# A minibinder against an HxlR family regulator

The target was a transcriptional regulator of the HxlR family from Ferroglobus.

Target sequence: MNTTKPFSIAAEILAKKWSLIIVHLLIDGEKRFSELEKSIKDISPKVLSLTLFTLQKYGIVEREVETTSPIKVKYKLTEKGRELAKIVEEIREWSERWSNF

Starting binder sequence: MSLKELARIYYKAFKSGNEEGLEELIELLGQEAAMEYARKKEENGEEVDEEEIEELFSKAYTIAEAYYSGKFSEEDEELAEEVIKEFIEILQ

Computed backbone of the complex, before any changes:
């Protein structure tokens, strides 16, 4: 059995440092690009854009554009993304349990 | 909305000094160019080159950094026009 093949999508998503945090932040609803940027300490807009590109490529998030003035670009979880979010919350809870060591 | 219209809106906001929404316009244009690049690669059975994706966003945010620093020269305007033209070419 090829032990790496079942993990290929997850590995590519997790290779981006901020993927888990972005998925977590979107659980409660869509967020503007600027809101995500402000919510994540030390992320650059380039790195945020690259991570969102990867999440979109794998169908985890989708982008909505409001063509108002000013333009608003929003991201939200897809159905596939909401399934991933459940796993992300378990990882977050695990990480909290072990954060004191 | 067409990508040509987005590029035109981006350019106008940029020239007018309208700061609100400019970063989201830059992000949108970069995402549209990156997604179209990836789509064309997949249509041709080719792998997406992550370095080219990173370069697309680097070009987009180089313009934003110059703008947010509070200094935006005629050289920066020329660079912005060239980057917008590059993104439009990718999308065609």
């Amino acid at each position: 059995m090829n032990t790496t093949k079942p993990f290929s999508i997850a590995a590519e998503i997790l290779a981006k440092k901020w993927s888990l945090i972005i998925v977590h932040l979107l659980i409660d609803g869509e967020k503007r690009f600027s809101e995500l940027e402000k919510s994540i300490k030390d992320i650059s807009p380039k790195v945020l854009s690259l991570t969102l590109f990867t999440l979109q490529k794998y169908g985890i998030v989708e982008r909505e554009v409001e063509t108002t003035s000013p333009i608003k670009v929003k991201y939200k979880l897809t159905e596939k993304g909401r399934e991933l979010a459940k796993i992300v919350e378990e990882i977050r809870e695990w990480s909290e349990r072990w954060s004191n060591f | 909305m067409s990508l040509k219209e987005l590029a035109r809106i981006y350019y106008k906001a940029f020239k007018s000094g309208n700061e609100e929404g400019l970063e989201e316009l830059i992000e949108l244009l970069g995402q549209e160019a990156a997604m179209e690049y990836a789509r064309k690669k997949e249509e041709n059975g080719e792998e997406v080159d992550e370095e080219e994706i990173e370069e697309l966003f680097s070009k987009a945010y180089t313009i934003a950094e110059a703008y947010y620093s509070g200094k935006f020269s005629e050289e920066d305007e020329e660079l912005a026009e060239e980057v917008i033209k590059e993104f439009i070419e990718i999308l065609q």

All structures and outcomes here are computed predictions that have not been tested by experiment.

## The target's helical face

The Glu27→Phe change in the binder's helix 2 severely compromised predicted affinity relative to the starting design, the initial reference. Glu27 had rested against the target's Phe33 and Tyr75 and hydrogen-bonded to the latter. The new ring lay against target Phe33 and Pro45, leaving binder Gln31 to bond with Tyr75, while binder Tyr61 lost its hydrogen bond to target Ser49. The ring may have fitted poorly among its existing neighbors.

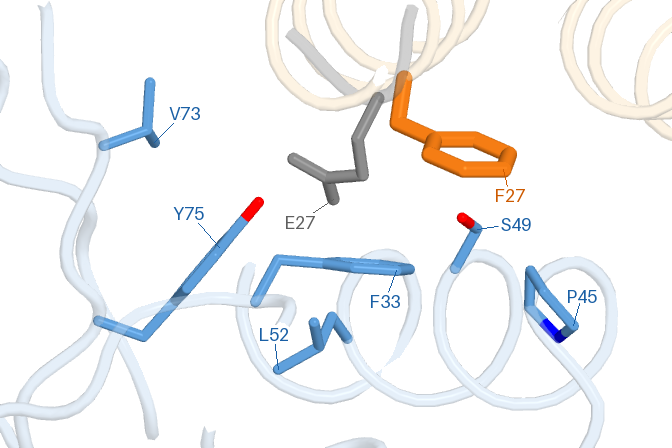
Glu27→Phe near target Phe33, Pro45 and Tyr75, with the old side chain gray, the new one orange and target residues blue. The close-ups each come from a single predicted structure, whose polar contacts are dashed; only those that persist from model to model count as bonds in the text.

For the binder carrying Gln31→Glu, predicted association was strongly disfavored. Gln31, in helix 2, had touched target Phe53 and hydrogen-bonded to target Gln56 and the backbone of Ser49. The mutant could not be placed reliably on the target. Glutamate cannot donate hydrogen bonds as an amide does, and its charge was perhaps poorly compensated in this setting.

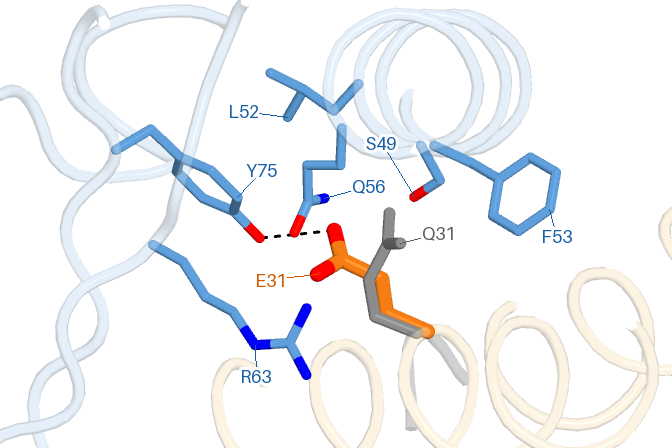
Gln31→Glu among target Ser49, Phe53, Gln56, Arg63 and Tyr75.

Ser58→Ala, in helix 3, was expected to leave binding unchanged. The serine's hydrogen bond to target Lys46 gave way to a glancing contact, which suggested that the bond contributed little. The reference kept its serine.

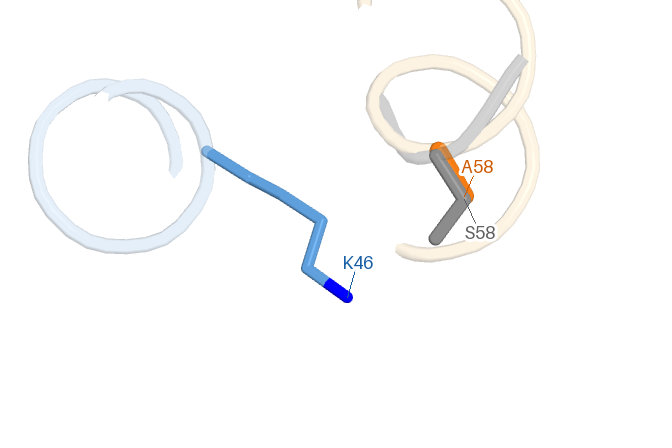
Ser58→Ala beside target Lys46.

The modeling suggested that Gln31→Glu/Glu32→Gln greatly loosened binding. The swap preserved the net charge of helix 2 but removed both the amide at position 31 and the salt bridge from Glu32 to target Arg63. Again no dependable binding mode emerged, so the trouble with Glu31 was probably more than an excess of negative charge.

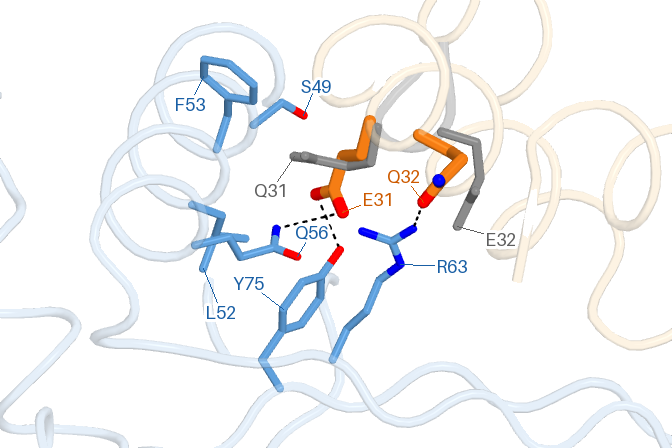
Gln31→Glu/Glu32→Gln with target Ser49, Phe53, Gln56 and Arg63.

Asn18→Asp/Met35→Leu was predicted to be unfavorable for binding. Binder loop position 18 had no lasting contact with the target in either form. In helix 2, Leu35 retained the methionine's contact with target Phe53 and also reached Gln56. These contacts did not explain the decline, and the starting design remained the reference.

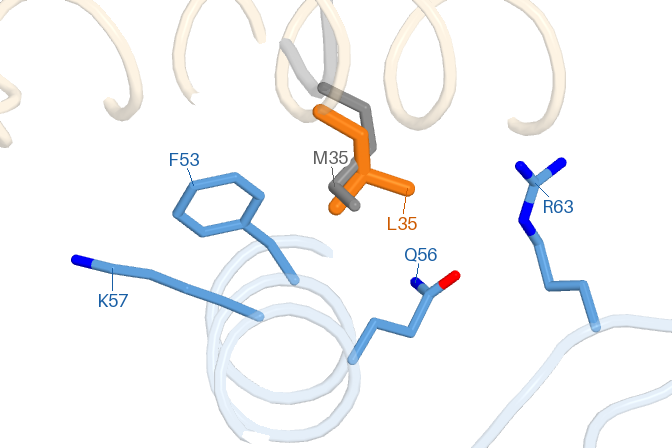
Met35→Leu near target Phe53, Gln56 and Lys57.

## The target's strands and the loop between them

With Asn18→Asp/Glu27→Phe/Leu28→Ala, the complex was predicted to be more stable. Asp18 now met target Pro70 and hydrogen-bonded to the backbone of Ile71. Phe27 gave up the glutamate's bond to target Tyr75 and nestled against Phe33, Pro45 and Ser49. Ala28 kept the leucine's contact with target Arg63 but not with Val65. Elsewhere, binder Met1, Ile9 and Leu25 gained contacts with target Val65, Thr67 and Val73, respectively.

Since Phe27 alone had fared badly, the smaller residue at 28 may have let helix 2 settle in a way that accommodated the ring, although no mutant isolated that effect. All three changes passed into the new reference.

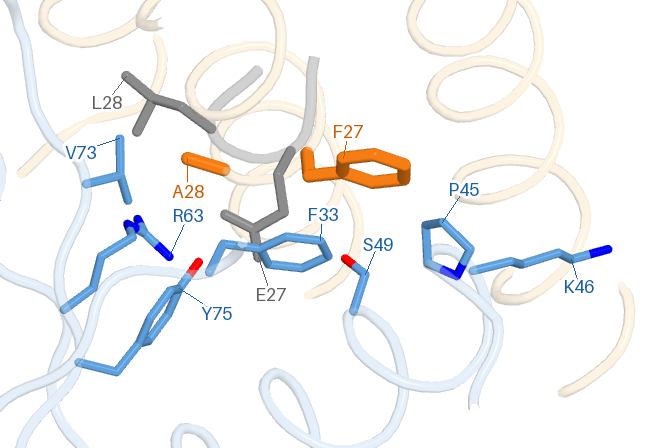
Glu27→Phe and Leu28→Ala against target Phe33, Pro45, Ser49 and Arg63.

The Ile9→Phe change in helix 1 spared predicted affinity. Isoleucine had touched target Val65, Thr67 and Ile71, whereas the ring touched only the last two. The extra bulk brought no evident benefit and was not retained.

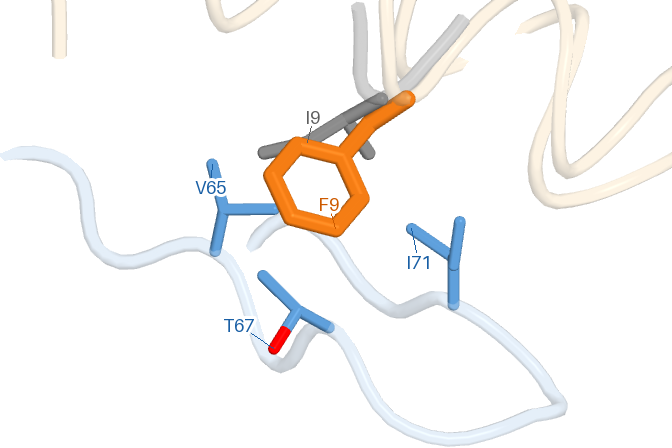
Ile9→Phe beside target Val65, Thr67 and Ile71.

For the Leu25→Phe mutant, computed association fell far below that of the reference. Leu25, in helix 2, had fitted against target Ile71 and Val73. The phenylalanine kept only Ile71, binder Ala28 met Val73 instead, and binder Met1 lost target Val65. A rigid ring was probably too large for this aliphatic patch.

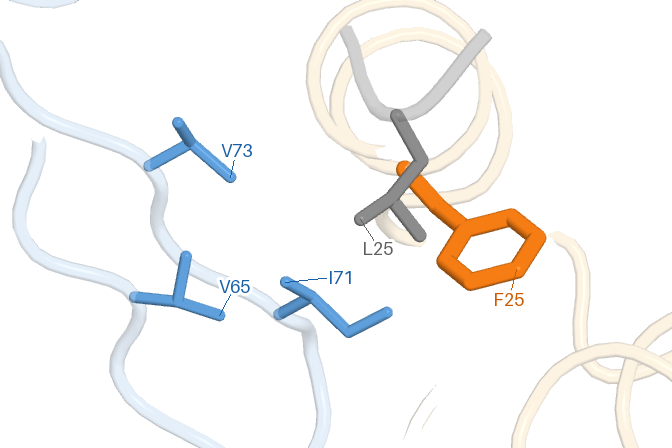
Leu25→Phe next to target Val65, Ile71 and Val73.

Glu24→Arg was expected to weaken binding drastically. In helix 2, Glu24 had formed a salt bridge with target Arg32, touched Val73 and hydrogen-bonded to its backbone. The mutant had no trustworthy docked position. Reversing the charge presumably turned attraction to Arg32 into repulsion and removed the acceptor for the backbone bond.

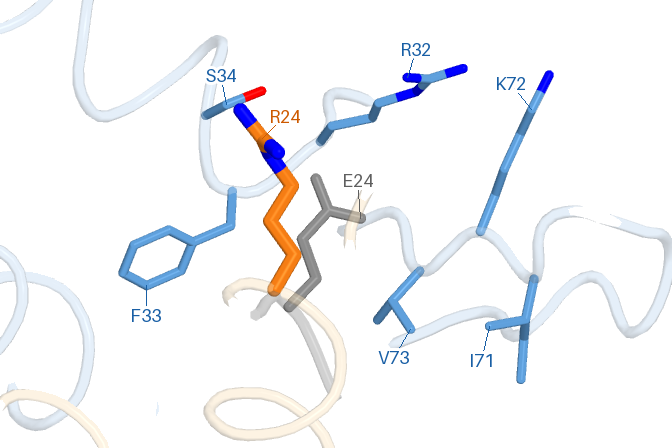
Glu24→Arg near target Arg32, Ser34 and Val73.

The modeled complex suggested that Glu24→Asp/Leu25→Val/Glu54→Lys did not change binding. Asp24 preserved the glutamate's interactions with target Arg32 and Val73, consistent with charge mattering more than length. Val25 only grazed target Ile71 and Val73, and position 54, in helix 3, remained marginal near target Leu50. Binder Phe27 lost target Pro45 and Ser49, while binder Lys12 and Gln31 gained contacts that may have compensated. The reference stood.

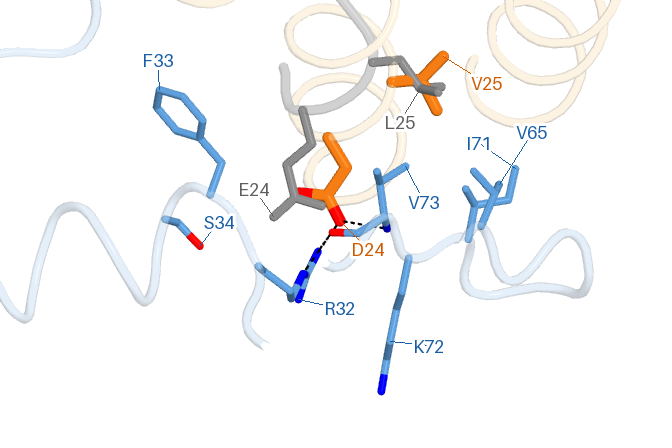
Glu24→Asp and Leu25→Val with target Arg32, Ile71 and Val73.

## Around the target's Phe53 and Ile71

Gln31→Glu/Met35→Leu was predicted to be neutral for binding. In this reference, Gln31 hydrogen-bonded to target Ser49, Gln56, Arg63 and Tyr75. Glu31 lost Ser49 but kept the others, forming a salt bridge with Arg63. Leu35, like methionine, lay against target Phe53, Gln56 and Lys57. The contrast with the earlier Glu31 mutants suggested that the charge was tolerable once its surroundings let it pair with the arginine. Neither change was kept.

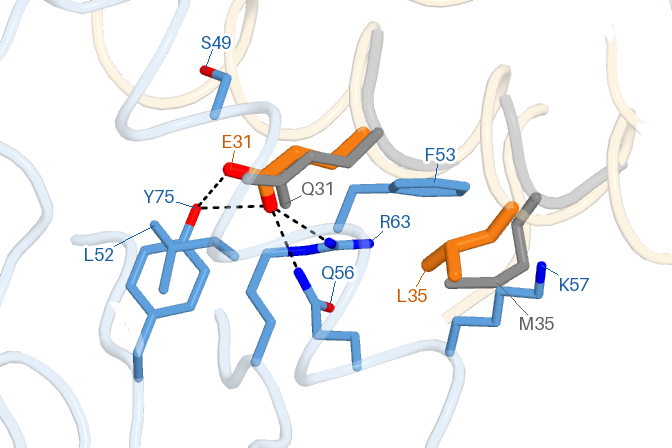
Gln31→Glu/Met35→Leu among target Ser49, Phe53, Gln56, Arg63 and Tyr75.

Once the binder acquired Ile9→Val/Ala38→Val, the computed complex became more stable. Val9 kept target Thr67 and Ile71 but no longer reached Val65. In helix 2, Val38 brushed target Phe53 and Lys57, where alanine had made no lasting contact, and binder Gln31 gained contact with Phe53. Snugger packing around that ring was a possible cause, but neither valine could be credited alone. This mutant became the reference.

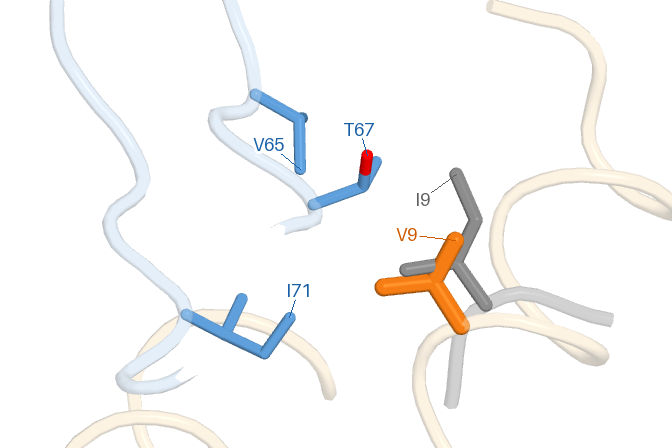
Ile9→Val beside target Val65, Thr67 and Ile71.

The Val9→Tyr change compromised predicted affinity. Tyrosine touched target Thr67 and Ile71 just as valine had, so the contacts offered no explanation. Phenylalanine had earlier matched isoleucine here, which argued against a simple exclusion of rings, but neither aromatic residue had helped.

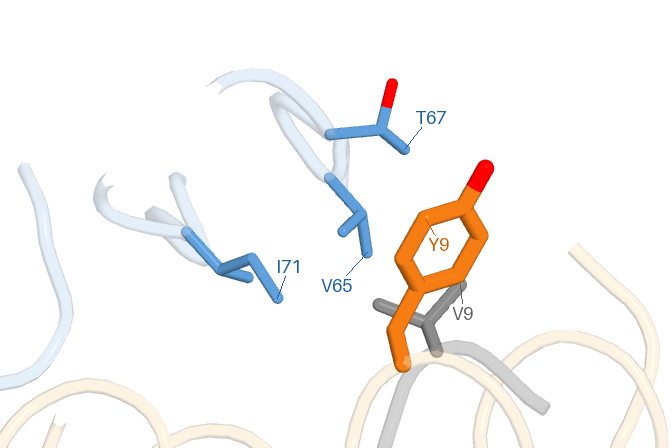
Val9→Tyr near target Val65, Thr67 and Ile71.

For the binder carrying Phe57→Ile/Tyr61→Phe/Ala64→Gly, all in helix 3, predicted association was on par with the reference. Ile57 still covered target Ser49, Leu50 and Phe53, though it lost Lys46. Phe61 lay on target Pro45 and Lys46 as tyrosine had, and position 64 stayed clear of the target. This face appeared to need nonpolar coverage more than particular side chains. The changes were not adopted.

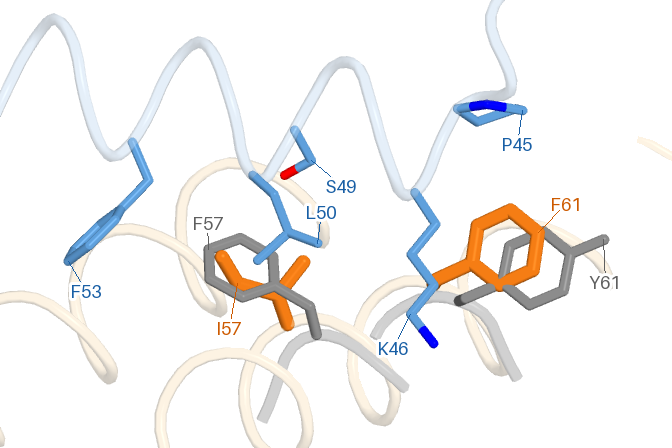
Phe57→Ile and Tyr61→Phe over target Pro45, Lys46, Ser49, Leu50 and Phe53.

Leu25→Lys/Gln31→Leu/Ile53→Met was expected to weaken binding severely, and no reliable arrangement of the complex was found. Lysine put a charge in the position that had faced target Ile71 and Val73. Leucine could make none of Gln31's hydrogen bonds, and methionine replaced a helix 3 contact with target Phe53. The first two were the likelier culprits on chemical grounds, but the effects could not be separated.

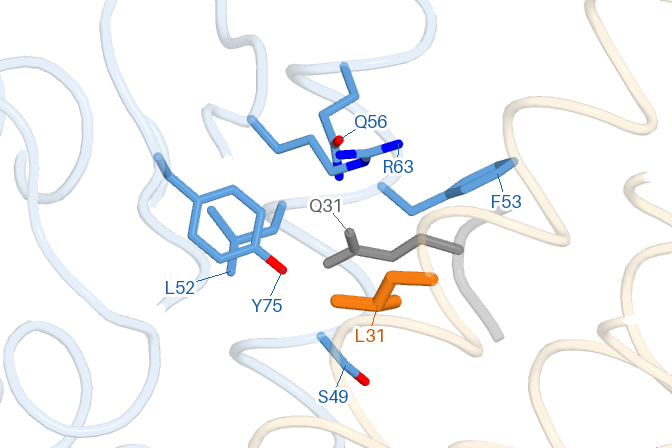
Gln31→Leu among target Ser49, Phe53, Gln56, Arg63 and Tyr75.

## The rim of the interface

The modeled complex suggested that Leu6→Ile/Glu20→Lys loosened binding. Position 6, in helix 1, went from skimming target Arg63 and Val65 to skimming Arg63 alone. Glu20, in a binder loop, had made a salt bridge with target Arg32 and a hydrogen bond to Ser34. Lys20 lost both and sat near the like charge of target Lys38, making the charge reversal the more plausible cause.

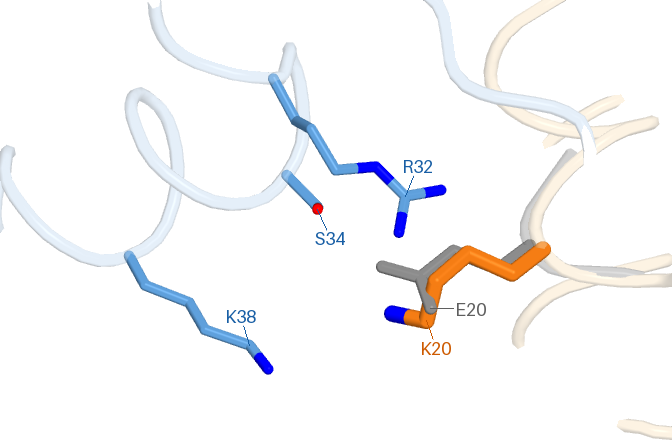
Glu20→Lys near target Arg32, Ser34 and Lys38.

Phe14→His, in helix 1, was predicted to be favorable for binding. Neither side chain made steady contact with the target, so the effect was probably indirect, perhaps through the adjoining binder loop. There, Glu20 stopped leaning on target Arg32, met Pro70 and formed a backbone-to-backbone hydrogen bond with Ile71. Binder Asp18 and Lys12 lost their bonds to the backbone of target Ile71 and Thr67, respectively. His14 was carried into the reference.

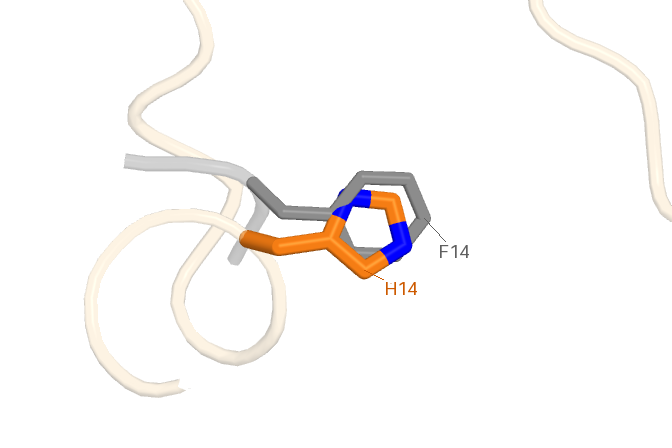
Phe14→His, with no target residue close enough to be drawn.

With Ser58→Asp, the complex was computed to be as stable as before. The hydrogen bond to target Lys46 became a salt bridge, and binder Phe27 also touched that lysine. As with alanine, the identity of residue 58 mattered little, possibly because water competes for such polar partners. Serine stayed.

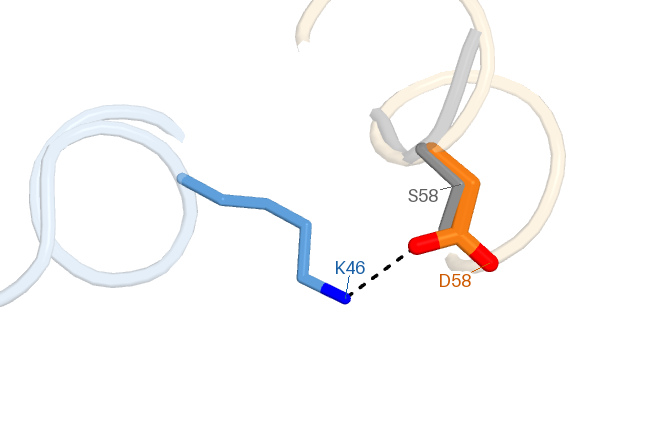
Ser58→Asp beside target Lys46.

## What the target asks of a binder

The best design was the Phe14→His mutant, which carried Ile9→Val/Phe14→His/Asn18→Asp/Glu27→Phe/Leu28→Ala/Ala38→Val relative to the start. It was predicted to bind far better than the starting design, with a confidently modeled interface.

Final binder sequence: MSLKELARVYYKAHKSGDEEGLEELIFALGQEAAMEYVRKKEENGEEVDEEEIEELFSKAYTIAEAYYSGKFSEEDEELAEEVIKEFIEILQ

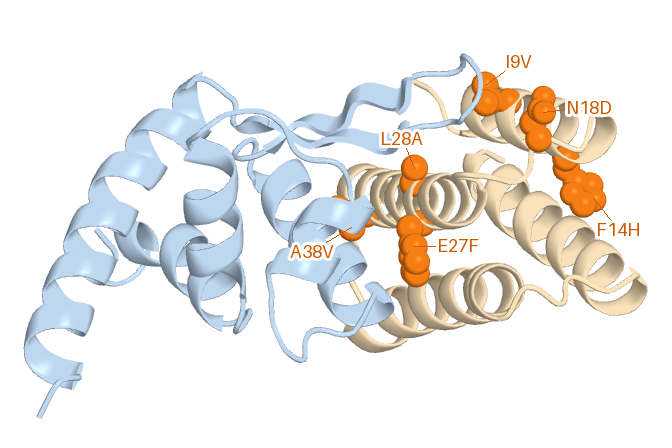
The final complex, with the target pale blue, the binder pale orange and the side chains that differ from the start as orange spheres.

The predictions favored an interface carried by the binder's helix 2. They called for an acid at position 24, facing target Arg32 and the Val73 backbone, and a modest aliphatic residue at 25, against target Ile71. Glutamine at 31 suited the polar site formed by target Ser49, Gln56, Arg63 and Tyr75, while glutamate was tolerated only in a remodeled setting. Phe27 against target Phe33 and Pro45 was favored only in the company of Ala28 and Asp18.

Around this core, the models favored nonpolar side chains at binder positions 35, 53 and 57 over target Phe53, and an aromatic ring at 61 over target Pro45. Valines at 9 and 38 helped as a pair, histidine at 14 helped without touching the target, and position 58 accepted serine, alanine or aspartate alike.

The predictions argued against a positive charge at binder position 24, a ring at 25 and tyrosine at 9. Lysine at 20 or 25 and leucine at 31 were also suspect, though each was tried only alongside other changes.